The target is an SRPBCC family protein from Actinomycetota, possibly a single domain of it. The binder is a 66-residue miniprotein.

Target sequence: MHIEAQTTIARPRSEVFSHLAHAERLPEYVTQFAWVKQVSPGEPARGTQYSYKMARGPAESTFEWTEFEEPSRLAWHGPPAKAGPGSMEPAGSWALSDEGEGTRVTLVMAPKPGGLFKLMAPLMSGSMRKGNARALELLKQQLEGGTNPPS

Starting binder: SDEESELFIMFMAMFLKALINNDDDDDDDDDDGMSDKTRRIMELMVEIGRKYGLNVTVEKVLDYLQ

The predicted pose of the binder on its target:
């Protein structure tokens, strides 16, 4: 599966990267998360590991930063989550490039479906695309809100 | 497990929402906007889940769709 979304954020890449790299903040803009907690020691880096729980859906799982290229790129991966006749293996990436004095943010969700979910994947992508667009909208509001408070 | 069941229901709901959006031109809008074909697909998926020992029902899937 490959679900891509983009936005522009009126903040420098280094600020946007630092925010995304601290994945404990994910529930602030990805409302499907109930919580995300760093479980490996140290500052975020390649190999930093997180535990998480979705607000609705399965219990706890994990992911890690598999790519960590400050200030331009992050990639994550987690173990397959089994659901009877199917499975889903989380994976994706953030890519950041300059857009004037701001940042173009590209989010790619590339989960790997297994079993029955391989057959369902094309239609499931629509719901994931809407979720990605909403997450980028909230991220933009959050990062730009320090200069443009909501009225 | 309950965790597997919740994950199955979540992915079913994502799939079914896509089917419902593609069924805008159906002849049975009185219940929940779901065509007879989409409802039969939901019922089959629930049966498959139950065959794998999951705690899934049509009511739980419909509740998730709201």

The site spans the target's helical residues from L116 to K130, strand residues A81 to A83 and M88, and loops at R56 to A59 and G84 to P85. All structures and outcomes here are computational predictions, with no experimental confirmation. Each trial mutates the parent sequence, meaning the best binder so far.

## Trial 1

Are N21->S, I48->A and L54->F together neutral for predicted binding? N21 grazes target K130, I48 rests on target P85, and L54 meets target G84.

Result: No, they are predicted to be very detrimental, leaving no reliable pose. Alanine may uncover the proline, while phenylalanine may crowd the neighbouring glycine.

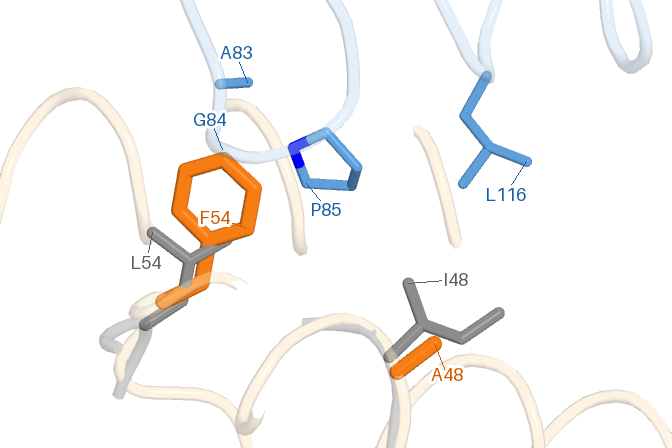
L54->F and I48->A near target G84 and P85, with old side chains gray, new ones orange and target residues blue. These views use one predicted model apiece and draw its polar contacts as dashes; some don't hold up in repeat predictions, and the text doesn't count them.

## Trial 2

Do E6->D, F8->I and F11->I improve complementarity? On the target, E6 touches G57, F8 contacts A83, P85 and F117, and F11 contacts M88, F117 and M124.

Result: No, predicted binding worsens sharply, and the binder's placement becomes uncertain. Isoleucine is hydrophobic but probably cannot match the rings' reach.

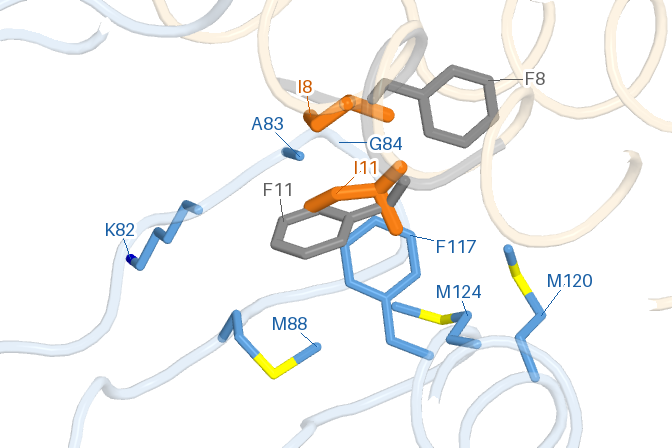
F11->I and F8->I near target A83, M88, F117 and M124.

## Trial 3

Which is predicted to bind more strongly, the parent sequence or a variant with F15->E and I48->N? F15 lies against target M120, L123 and M124, and I48 against P85.

Result: The parent is predicted to be far stronger; the variant has no dependable pose. Burying polar groups against these nonpolar surfaces likely costs hydration with little in return.

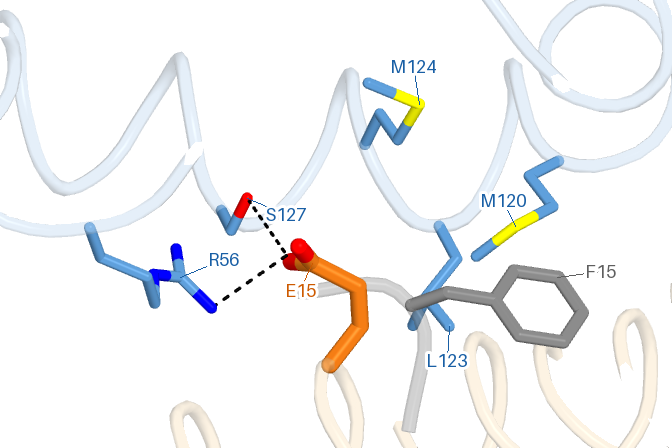
F15->E near target M120, L123 and M124.

## Trial 4

Is combining F8->Y with F15->A neutral? In the first helix, F8 meets target A83, P85 and F117, while F15 covers target M120, L123 and M124.

Result: No, the pair is predicted to be beneficial and is carried forward. Y8 keeps its contacts and adds target L116, whereas A15 retains only L123. Tyrosine's longer reach may help, or alanine may relieve crowding; either way, position 15 can do without a ring.

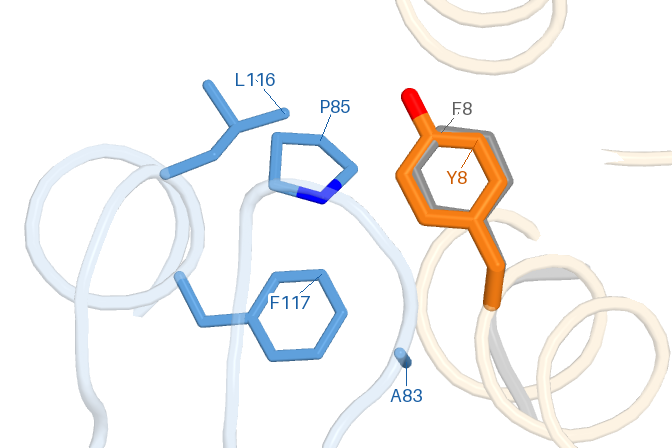
F8->Y beside target A83, P85, L116 and F117.

## Trial 5

Do E4->Q, A18->M and Y52->K improve the fit? E4 contacts target K82 and A83 and hydrogen-bonds to the G84 backbone. A18 touches target L123, and Y52 covers target G84 and P85.

Result: Yes, predicted binding improves, and all three enter the parent sequence. Q4 preserves its contacts, M18 adds target G126, and K52 loses G84. Elsewhere, binder E6 gains target P58, and binder D63 forms a backbone hydrogen bond with target R56. Methionine's added reach is one plausible contributor.

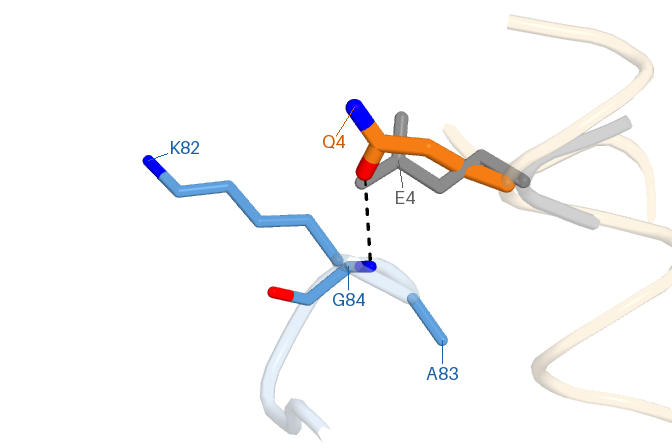
E4->Q beside target K82, A83 and G84.

## Trial 6

How does a variant with E3->W and M14->L rank against the parent sequence? E3 touches target A59; M14 contacts target M124 and S127, making a backbone hydrogen bond with the latter.

Result: The parent is expected to bind far more strongly, and the variant cannot be placed with confidence. Tryptophan may overcrowd the loop, or branched leucine may fit less well than flexible methionine.

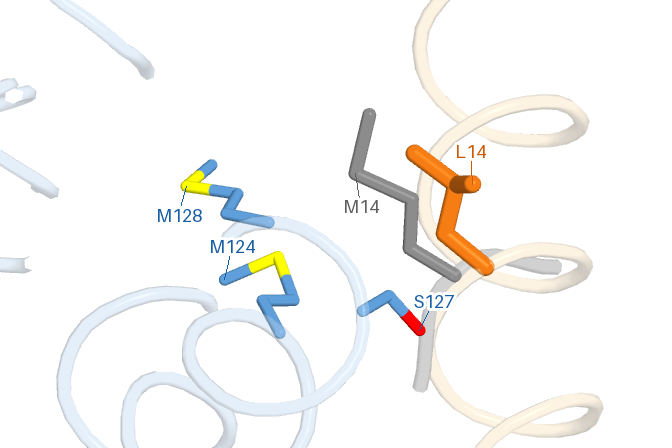
M14->L near target M124, S127 and M128.

## Trial 7

Are E3->R and E6->K neutral? Both glutamates face a target loop, E3 at A59 and E6 at G57 and P58.

Result: No, the model finds them highly detrimental and offers no trustworthy pose. Two charge reversals near target R56 could be unfavorable, though neither glutamate has a salt bridge to the target to lose.

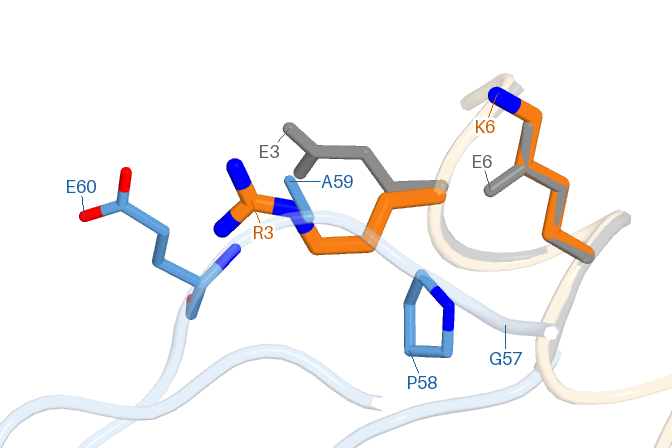
E6->K and E3->R near target G57, P58, A59 and E60.

## Trial 8

Do M18->H and K52->Y improve complementarity? M18 lies on target L123 and G126, and K52, in the second helix, on target P85.

Result: No, predicted binding is about the same, so the parent stays. H18 loses G126 while Y52 regains G84, so a loss and a gain may cancel.

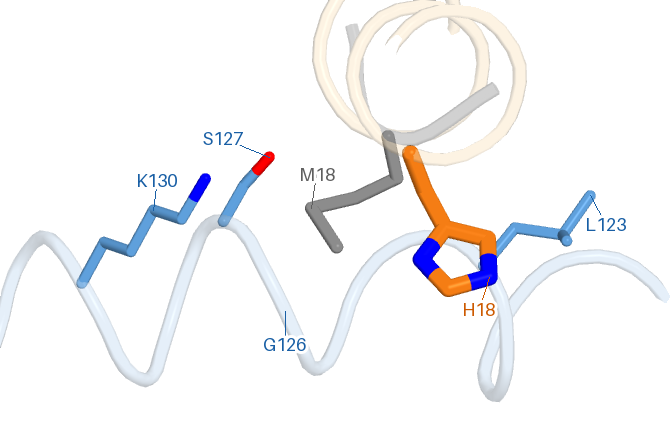
M18->H near target L123, G126, S127 and K130.

## Trial 9

Which is predicted to be stronger, the parent sequence or a variant with Y8->G, K52->R and Y64->F? On the target, Y8 contacts P85, L116 and F117, K52 touches P85, and Y64 rests against R56 and hydrogen-bonds with it.

Result: The parent leads by far in the prediction, and the variant's pose is unresolved. Glycine removes a ring and can loosen the helix, while phenylalanine lacks Y64's hydrogen-bonding hydroxyl. Either could contribute.

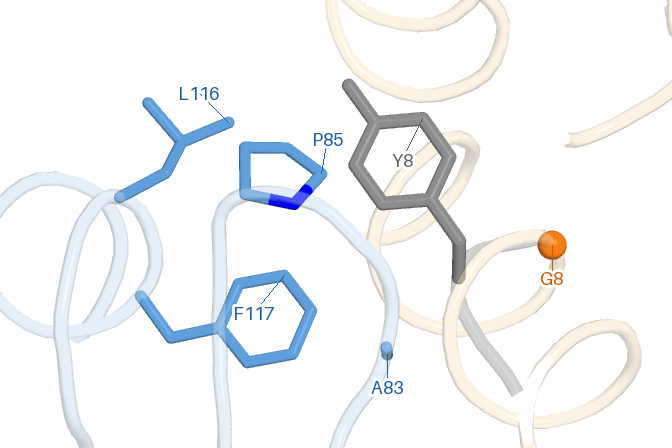
Y8->G near target A83, P85, L116 and F117.

## Trial 10

Are A15->S, L19->P and Q66->M neutral together? A15 and L19 share target L123, while the terminal Q66 only brushes target R56.

Result: No, the computed effect is strongly detrimental, with no convincing pose. Proline is the likeliest cause, since it lacks the backbone NH that sustains a helix.

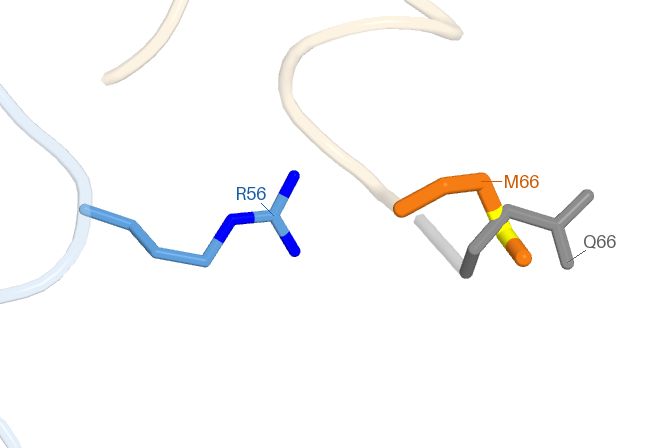
Q66->M near target R56.

## Trial 11

Do Y8->A and F11->S improve the fit? The two rings share target F117, with Y8 also reaching P85 and L116, and F11 reaching M88 and M124.

Result: No, modelled binding worsens greatly, and no clear pose emerges. Such small side chains probably leave the hydrophobic middle of the site unfilled.

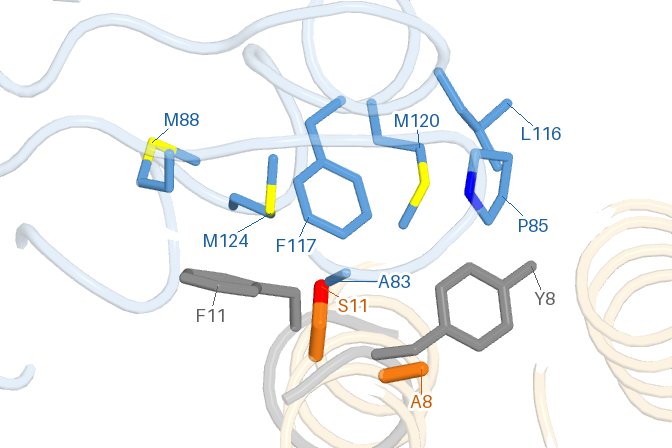
F11->S and Y8->A near target P85, M88, L116, F117 and M124.

## Trial 12

How does a variant with E6->K, M45->E and I48->H compare with the parent sequence? E6 touches target G57 and P58, M45 meets target M120, and I48 sits on target P85.

Result: The parent is predicted to bind much more strongly; the variant's position is uncertain. The second helix likely needs nonpolar side chains here, although E6->K, shared with trial 7, could also be responsible.

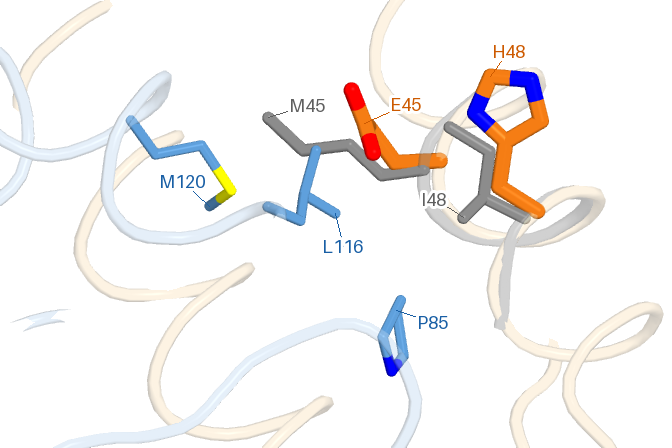
M45->E and I48->H near target P85, L116 and M120.

## Trial 13

Is pairing M18->H with M45->L neutral? M18 contacts target L123 and G126, and M45 contacts target M120.

Result: Yes, it is predicted to be roughly neutral, and the parent stays. H18 again loses G126, while L45 keeps M120, suggesting that leucine supplies enough hydrophobic surface.

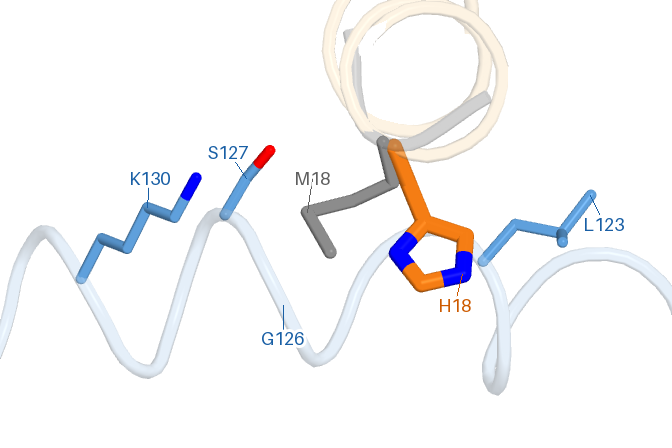
M18->H beside target L123, G126, S127 and K130.

## Trial 14

Do L7->V and K52->R improve complementarity? L7 spans target P58, A81 and A83, and K52 touches target P85.

Result: No, predicted binding falls steeply, with no reliable pose. Valine is shorter and less suited to helices, but arginine, also present in trial 9, may be at fault instead.

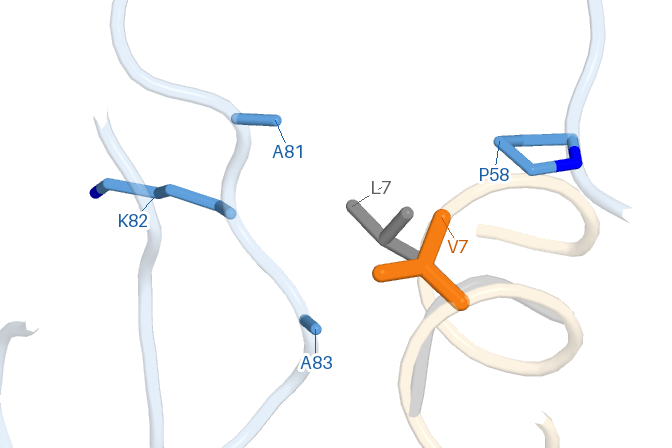
L7->V near target P58, A81, K82 and A83.

## Trial 15

Which is expected to bind better, the parent sequence or a variant with F11->M and M14->L? F11 contacts target M88, F117 and M124; M14 contacts target M124 and S127.

Result: The parent is predicted to be far stronger. M11 loses M88, and L14 loses M124 but keeps its backbone hydrogen bond with S127. Binder M10 gains target P58, apparently without compensating. Side-chain shape seems to matter here beyond hydrophobicity.

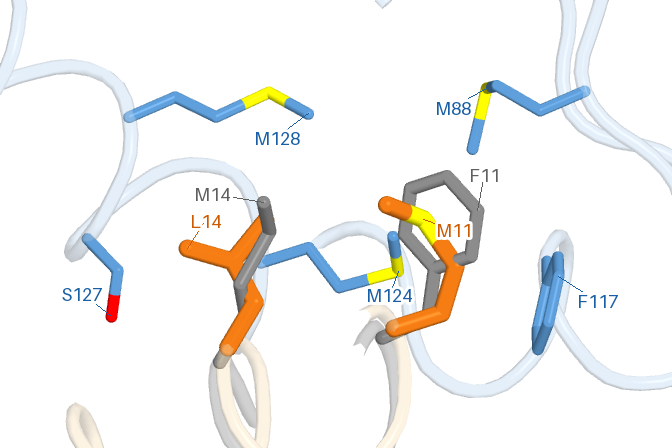
F11->M and M14->L beside target M88, F117, M124 and S127.

## Trial 16

Are Y8->V and K17->R neutral? Y8 lies against target P85, L116 and F117, while K17 just skims target S127.

Result: No, they are predicted to be very detrimental, leaving the pose in doubt. Since arginine preserves the charge at a marginal contact, losing the ring is the likelier cause.

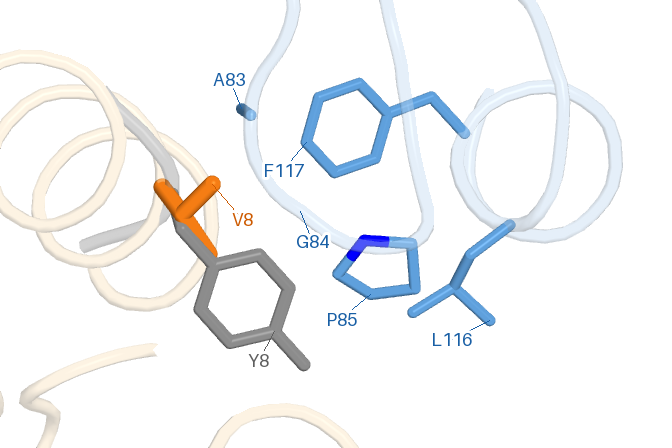
Y8->V near target P85, L116 and F117.

## Trial 17

Do M45->L and K52->Y improve the fit? Both sit in the second helix, M45 against target M120 and K52 against target P85.

Result: Yes, predicted binding improves, and both are kept. L45 holds M120, while Y52 covers G84 as well as P85, plausibly because a flat ring suits that glycine-proline surface. Each mutation earlier gives a tie alongside M18->H, hinting that histidine masks a benefit.

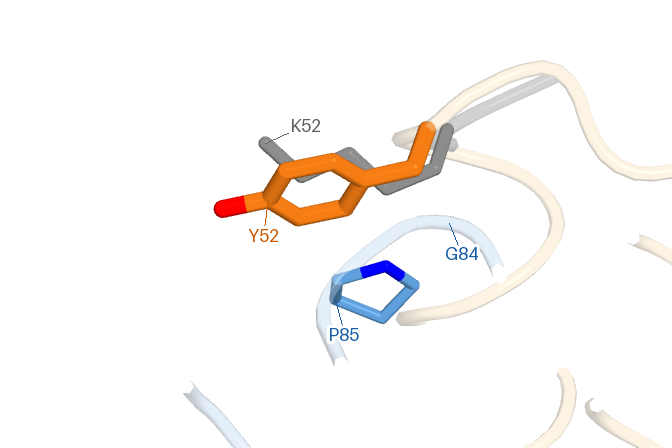
K52->Y beside target G84 and P85.

## What does this target want?

The best design comes from trial 17. It has a confidently modelled interface and is predicted to bind far better than the start.

Final binder: SDEQSELYIMFMAMALKMLINNDDDDDDDDDDGMSDKTRRIMELLVEIGRKYGLNVTVEKVLDYLQ

Its net mutations are E4->Q, F8->Y, F15->A, A18->M and M45->L.

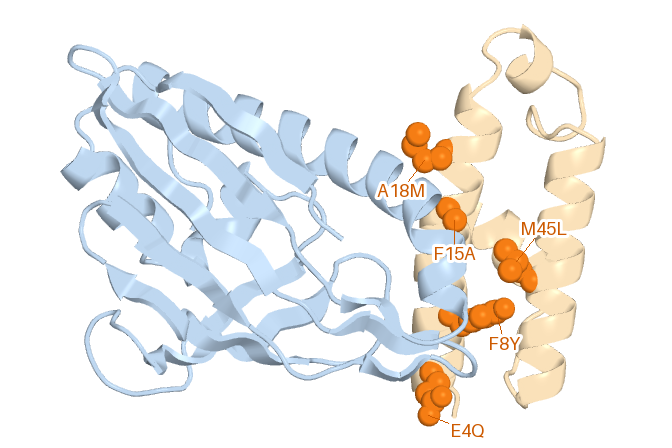
The final complex, with the target pale blue, the binder pale orange and side chains that differ from the start as orange spheres.

The predictions favor a hydrophobic first helix with aromatic Y8 and F11 around target F117, flexible M14 against target M124 and S127, and L7 against target P58. Around target L123, they favor small A15, long M18 and helix-friendly L19. On the second helix, they favor nonpolar L45 against target M120, with I48 and Y52 covering target P85. At the edges, binder Q4 hydrogen-bonds to target G84, and binder D63 and Y64 to target R56.

The predictions disfavor shrinking binder positions 7, 8 or 11, leucine at 14, charged or polar residues at 15, 45 or 48, positive charges at 3 and 6, and proline within the first helix. Because every trial combines mutations, these single-position preferences remain inferences.